# Designing an antibody against a bacterial NIPSNAP domain-containing protein

The target, a bacterial NIPSNAP domain-containing protein or one domain of it: MIFEMRIYTIKIGQLNNYINHFETIGMPIISKYATLVGYWHTEIGELNQVIHIWSYHDLNERSQKRIELYKDSEWLTEFIPEAMNMLEKQESKILSAANFSPIK

The starting antibody Fv, with heavy and light variable domains: VH: QITLKESGPTLVKPTQTLTLTCSFSGFALTTGLISVGWIRQPPGKALEWLALINYDDEKSHTTSLKTRLTISKDTSKNQVVLTMTNMDPVDTATYYCARFAKLGLGDHLAIDIWGQGTTVTVSS VL: ELVLTQPPSVSAAPGQKVTISCSGSSSNFLLYEISWYQQLPGTAPKLLIYDQLPASSGIPDRFSGSKSGTSATLGITGLQTGDEADYYCGTSDTSTNTFVFGGGTELTVL

Predicted starting complex, target first:
């Protein structure tokens, strides 16, 4: 099992709009291809960020599922354009769980 | 309507410093989704990435030329400047300015807009 | 640092299919989003493929990208004489914000 943490910095004033866009449009689409572990936004510290973690069996599954996602016409036409317009920055990390993690 | 244009000398002598300016329009360096950078191509040879600069002034350079390259920007003029010291005849190439972008919530840069290139000859 | 390796040349007849490989030096190659560039003679390169998909709607559907294991492949079907060009693969390193090209492949349409 591998995990991908994505960290998006949202443009000032757009955080709630981004989360609503993901909840109403993005999540119904991406849930067909990926498994959400958790989705958070920052309250204190580096503000205007969403942090979300996904799980895959391995890198091969991740690669295949991302191809399927980006062939989904609703993802490309209904989610991506507005989502990209609200982003200032994005980062991604691939993670392995420690043996003591409750999610592994 | 997104354009990048290279300007600077087309002929330099060995040991001189090359300064190239990229003037771009139709976009601004305001987010971490795009960067501006430089690529060169010696005659009949492969493309070689040289340097990048992003909106928050984070910079990167190809390892083999790191000590010779400086990249900077003037955000108010939509310009990026490359300086390369101690020029040698092997540095004769076409130099491209280009936009590097993360496309479709992707994580890796692609070069989606290229300048026309400027040919720089290093000769005594 | 990631090294991308391409064959120096490939050739095929008009109407045929050709593939151009881009082999990566990393066991984590599947994490890299590989882009493909076409450079027609005397011109600046042009982005064709980003992460196995066409970069824009203007790219003919006879250009395709795939990725498996430690290799990416550009496929071109229905070859035309206008496809004669140099083709490069490329990607970035997200931790260092650096970029790398493959060595390029000269396509000849015979």

The site combines helices and strands. On the target's helices, the light chain meets L59, N60, I67, Y70 and K71, and light E33 forms a salt bridge with R66. On its strands, CDR-H1 meets E88, while CDR-H3 hydrogen-bonds to R6 and Q90 and also reaches the helical residues Y70, I80 and M84.

Antibody residues are labelled heavy or light, and unlabelled residues belong to the target. Numbering runs sequentially along each chain rather than following an antibody scheme. Each trial edits the template, meaning the best design so far. All structures and binding effects are computed rather than measured, and may be mistaken.

## The helical surface around target Y70

Trial 1 makes the edit light L53M in CDR-L2, and the modelled interaction stays about the same. Methionine lies against Y70 and K71 just as leucine does, suggesting that either nonpolar side chain can cover this patch. The template keeps leucine.

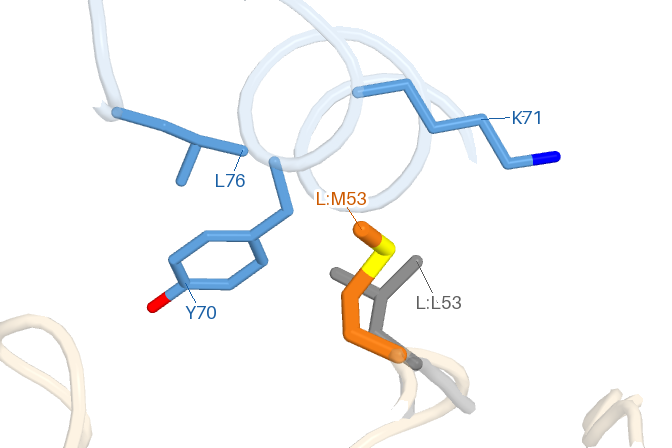
Light L53M beside target Y70, K71 and L76, with the old side chain gray, the new one orange and target residues blue. Throughout, dashed lines are the polar contacts of just the one model drawn; the description keeps to bonds found in a majority of the models.

Trial 2, heavy G104L in CDR-H3, is predicted to boost binding. Glycine offers only a backbone hydrogen bond to Y70. Leucine preserves that bond and also rests against the tyrosine. The added nonpolar contact may help, as may replacing a very flexible residue in the loop. The edit enters the template.

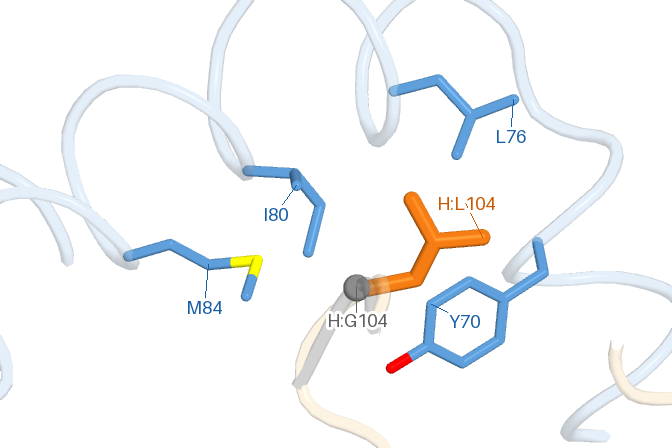
Heavy G104L with target Y70, L76, I80 and M84.

In trial 3, heavy L104E, the modelled interaction gets weaker. Glutamate retains both the backbone bond and the packing with Y70, so the contacts alone do not explain the result. Possibly a carboxylate is costly to draw out of water near the nonpolar L76, I80 and M84. Leucine stays.

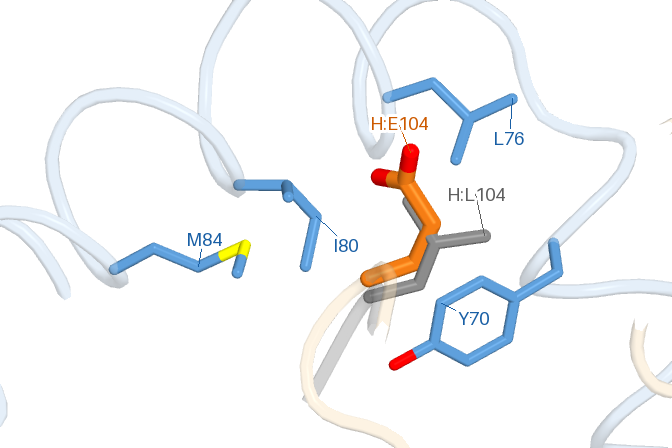
Heavy L104E with target Y70, L76, I80 and M84.

Trial 4 introduces light D51M in CDR-L2, and the modelled interaction gets stronger. Aspartate has no consistent partner on the target, whereas the longer, uncharged methionine reaches Y70, whose ring is a plausible match for it. Elsewhere, heavy L33 gains contact with L87 and heavy L105 with Y8 and F79, while losses include the hydrogen bond from heavy Y55 to E88. Some of the benefit may therefore come from a wider resettling. The edit is carried forward.

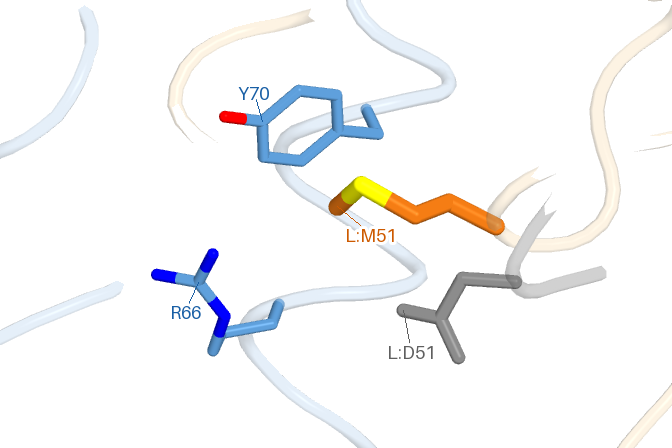
Light D51M with target R66 and Y70.

## CDR-L1 and the strand at target S92

Trial 5, light L31Y, is predicted to boost binding. Leucine touches L59 and I94. Tyrosine keeps I94, lies against R62 and hydrogen-bonds to both the backbone and the side chain of S92. Heavy D107 also gains contact with S92, and light N28 with L59. Tyrosine seems suited to this mixed surface because its ring supplies packing while holding a hydroxyl out toward the strand. The template takes the edit.

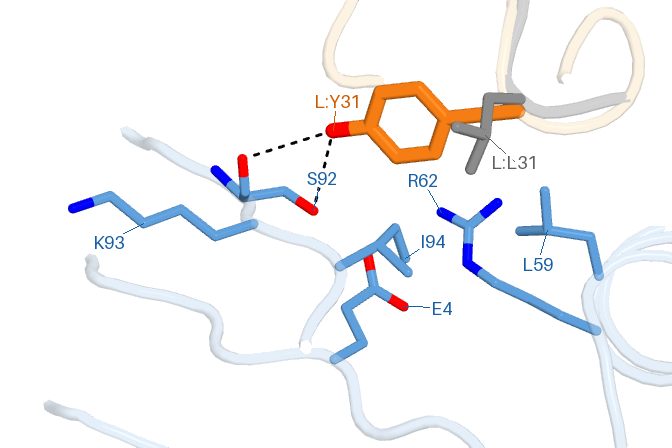
Light L31Y among target L59, R62, S92 and I94.

## CDR-H3 between helices and strands

With heavy G106K in trial 6, the modelled interaction gets weaker. Lysine keeps glycine's backbone bond to Q90 and adds contact with Y70. Although other packing appears too, neighbouring heavy L105 loses its backbone bond to R6 and its contact with F79. A long side chain may displace the loop, and its positive charge may sit poorly near R6. Glycine remains.

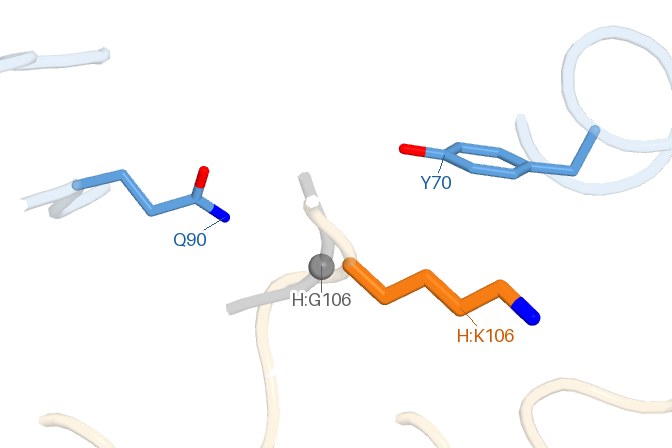
Heavy G106K with target Y70 and Q90.

Trial 7, heavy L105Y, is predicted to diminish binding. Leucine nestles among F79, I80, M84 and L87 while its backbone bonds to R6 and Q90. Tyrosine extends the packing to Y8, W75 and A83 and hydrogen-bonds to Y18, but the backbone bond to R6 disappears. The larger ring probably fits at the expense of the loop's placement, so touching more of the target need not help. The template keeps leucine.

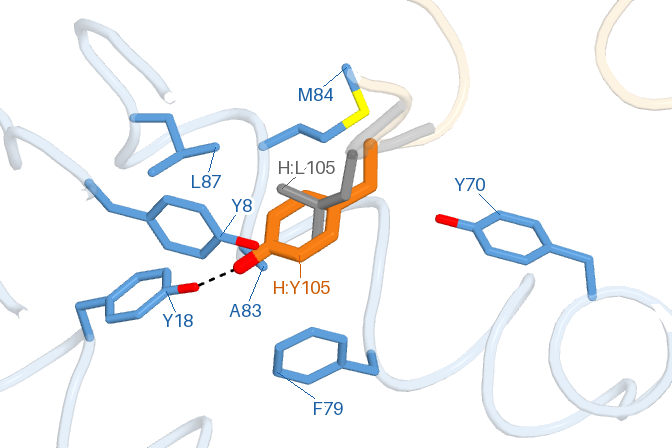
Heavy L105Y among target Y8, Y18, F79, A83, M84 and L87.

Trial 8 makes the edit heavy L103D, and the modelled interaction gets much weaker. Leucine only grazes M84, whereas aspartate contacts Y70 and M84, hydrogen-bonds to Y70 and makes a backbone bond to Q90. However, the backbone bond of heavy L104 switches from Y70 to R6, and heavy L105 loses F79 and I80. This suggests a rearranged loop that partly abandons the hydrophobic pocket. The edit is dropped.

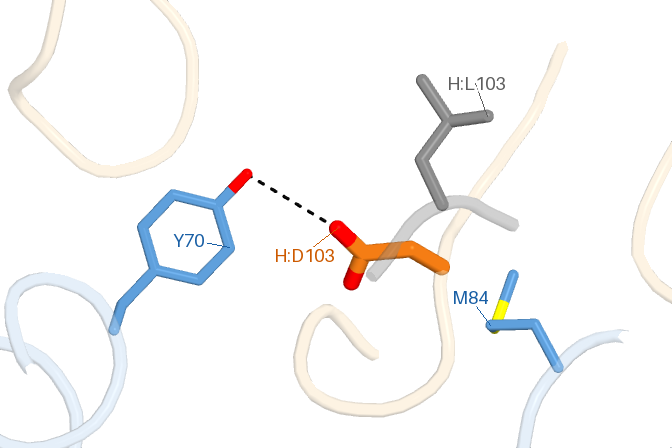
Heavy L103D with target Y70 and M84.

Trial 9, the reversion heavy L104G, is predicted to diminish binding. In this template, either residue's only steady contact is the backbone bond to Y70, so direct contacts leave the difference unexplained. Leucine may help by restricting the loop's flexibility, and it is retained.

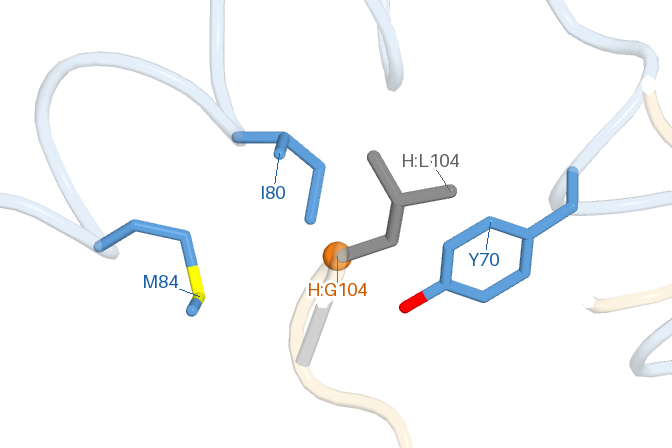
Heavy L104G with target Y70, I80 and M84.

## CDR-H1 and the strand at target E88

In trial 10, heavy T31N leaves predicted binding about the same. Asparagine rests against E88 as threonine does, although heavy L33 loses contact with Q90. Either small polar residue appears adequate, and the template keeps threonine.

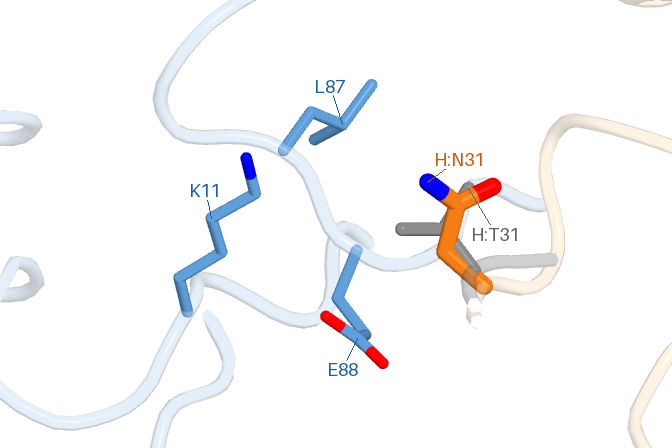
Heavy T31N with target K11, L87 and E88.

Trial 11 introduces heavy G32L, and the modelled interaction is essentially unchanged. The backbone-to-backbone hydrogen bond with E88 survives, and leucine adds contact with K89. The main chain likely does the useful work here, with little to gain from leaning on a flexible lysine. Glycine stays.

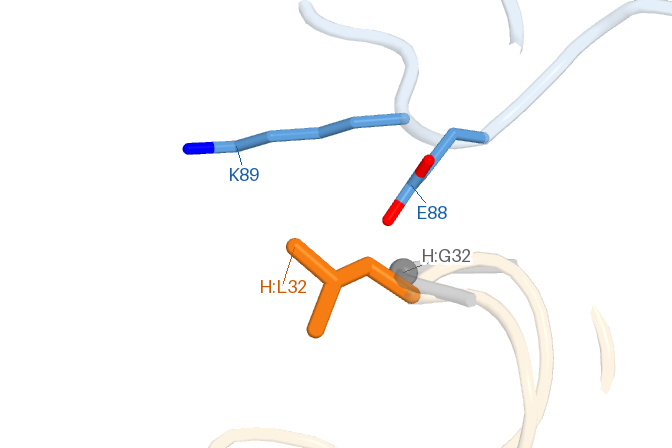
Heavy G32L with target E88 and K89.

## The hydrophobic surfaces at target I80 and L76

Trial 12, heavy L105D in CDR-H3, is predicted to diminish binding. Aspartate preserves the backbone bonds to R6 and Q90, and adds a salt bridge with R6 and a hydrogen bond to Y8. It still touches I80 but gives up leucine's contacts with F79, M84 and L87. The new polar bonds apparently cannot repay the lost packing and the cost of burying a charge. The template is unchanged.

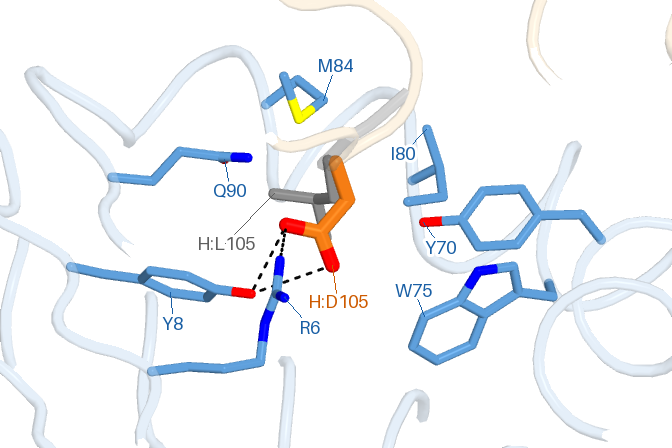
Heavy L105D among target R6, Y8, I80, M84 and Q90.

With light L53G in trial 13, the modelled interaction gets weaker. This CDR-L2 leucine covers Y70 and L76 in the template, while glycine makes no lasting contact. New packing elsewhere, including heavy L104 on Y70 and light Q52 on I67, does not compensate. Given the tolerance of methionine in trial 1, the position seems to need nonpolar bulk more than one exact shape. Leucine remains.

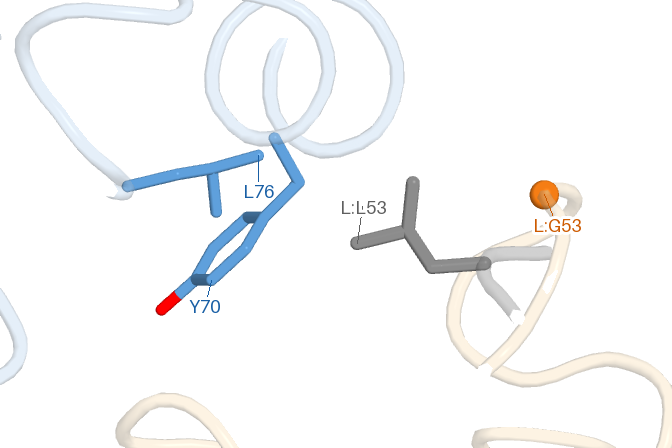
Light L53G with target Y70 and L76.

## Polar contacts along the strands and beside target R62

Trial 14, light Y31Q in CDR-L1, is predicted to diminish binding. Glutamine merely brushes L59, R62 and S63, losing tyrosine's bonds to S92 and its packing against R62 and I94. Light L30 gains a backbone bond to S63 but loses N60. Glutamine can form hydrogen bonds, yet it appears to lack the reach and flat surface this position uses. Tyrosine stays.

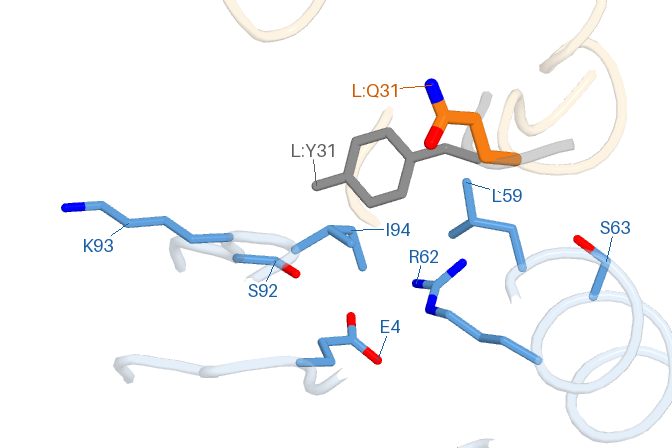
Light Y31Q among target L59, R62, S63, S92 and I94.

Trial 15 makes the edit heavy Y55H in CDR-H2, with no appreciable change in predicted binding. Tyrosine only skims E88 and K89 in this template, and histidine only skims E88. With so little contact, the choice between these rings probably matters little. The edit is not carried forward.

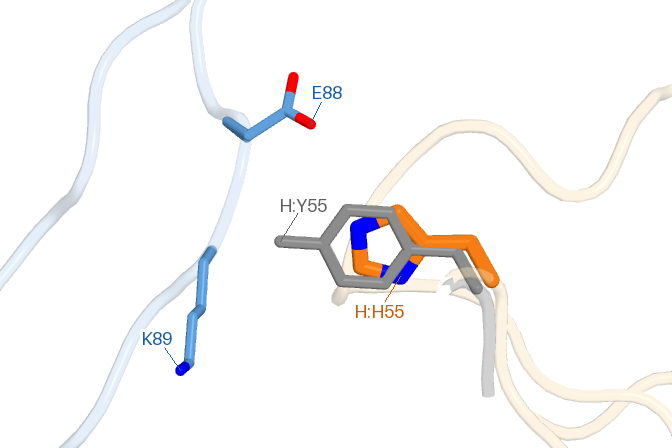
Heavy Y55H with target E88 and K89.

In trial 16, heavy D107R in CDR-H3, the modelled interaction gets far weaker. Aspartate sits near the like-charged E4, but it forms a salt bridge with R6 and a hydrogen bond to Q90. Arginine loses both and bonds to S92 instead. Heavy L105 also loses its backbone bond to Q90, and light Y31 its bond to the S92 backbone. Pairing with R6 seems to outweigh any repulsion from E4, and the long arginine may crowd its neighbours. The template keeps aspartate.

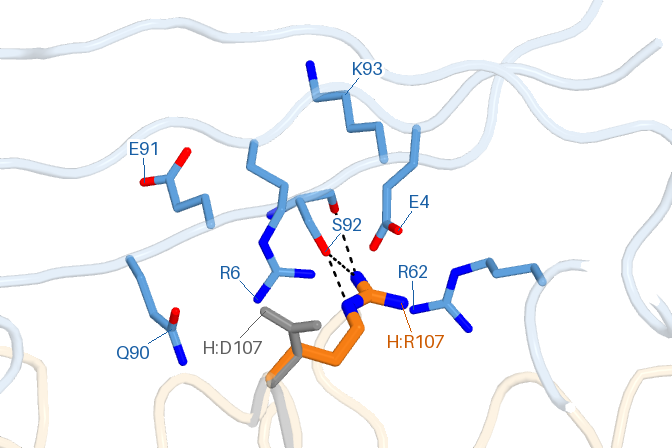
Heavy D107R among target E4, R6, R62, Q90 and S92.

Trial 17, light Y31N, is predicted to diminish binding. Asparagine hydrogen-bonds to R62, but tyrosine's links to S92 and I94 are gone, as are the contacts of heavy D107 with S92 and light N28 with L59. Like glutamine, this amide seems unable to span helix and strand. Tyrosine is retained.

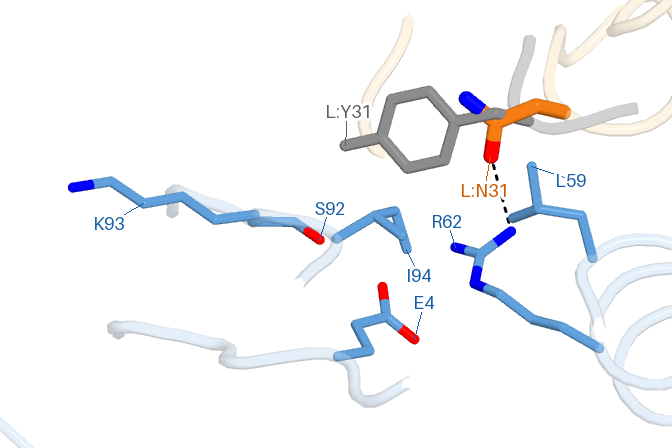
Light Y31N among target L59, R62, S92 and I94.

Trial 18 introduces light Y31D, and the modelled interaction gets much weaker. Aspartate trades all of tyrosine's contacts for a hydrogen bond to S63. It fares worse than the similarly sized asparagine, which suggests an added penalty for negative charge, perhaps from nearby E4. The edit is set aside.

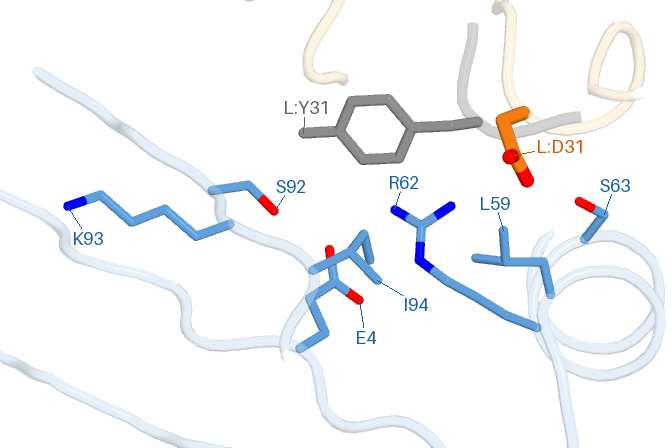
Light Y31D among target E4, R62, S63, S92 and I94.

## The interface as a whole

The best design carries heavy G104L, light D51M and light L31Y, and its modelled interaction is far stronger than that of the starting antibody.

Its sequence: VH: QITLKESGPTLVKPTQTLTLTCSFSGFALTTGLISVGWIRQPPGKALEWLALINYDDEKSHTTSLKTRLTISKDTSKNQVVLTMTNMDPVDTATYYCARFAKLLLGDHLAIDIWGQGTTVTVSS VL: ELVLTQPPSVSAAPGQKVTISCSGSSSNFLYYEISWYQQLPGTAPKLLIYMQLPASSGIPDRFSGSKSGTSATLGITGLQTGDEADYYCGTSDTSTNTFVFGGGTELTVL

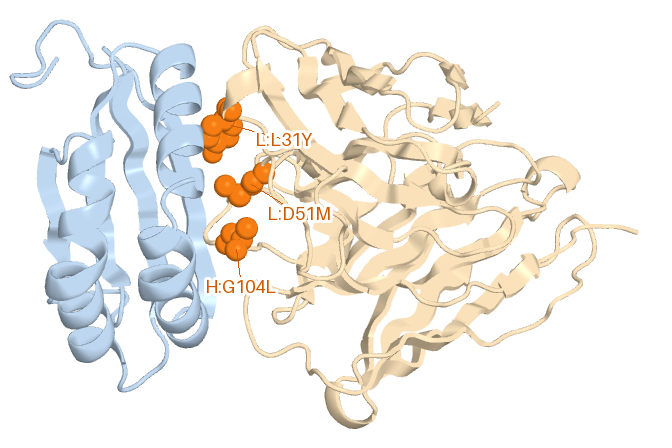
The final complex, with the target pale blue, the antibody pale orange and the side chains from heavy G104L, light D51M and light L31Y as orange spheres.

The predictions favor a CDR-H3 that combines hydrophobic fit with well-placed polar bonds. Heavy L105 supplies a medium-sized nonpolar side chain for F79, I80, M84 and L87, and its backbone bonds to R6 and Q90. Heavy D107 supplies a short acidic partner for R6. Heavy L103, heavy L104 and heavy G106 appear to support this arrangement.

On the light chain, they favor nonpolar side chains around Y70, as light M51 and light L53 provide, and a ring with a hydroxyl at light Y31 to link R62, S92 and I94. The salt bridge from light E33 to R66 persists, though no trial tests it. Heavy T31, heavy G32 and heavy Y55 each tolerate the replacement tried.

The changes to avoid, according to the predictions, are acidic residues at heavy positions 103 to 105, positive charge at heavy positions 106 and 107, a bulky ring at heavy position 105, glycine at heavy position 104 or light position 53, and smaller polar residues at light position 31. In this model, new contacts tend not to pay when they cost CDR-H3 its hold on R6, Q90 or the hydrophobic pocket.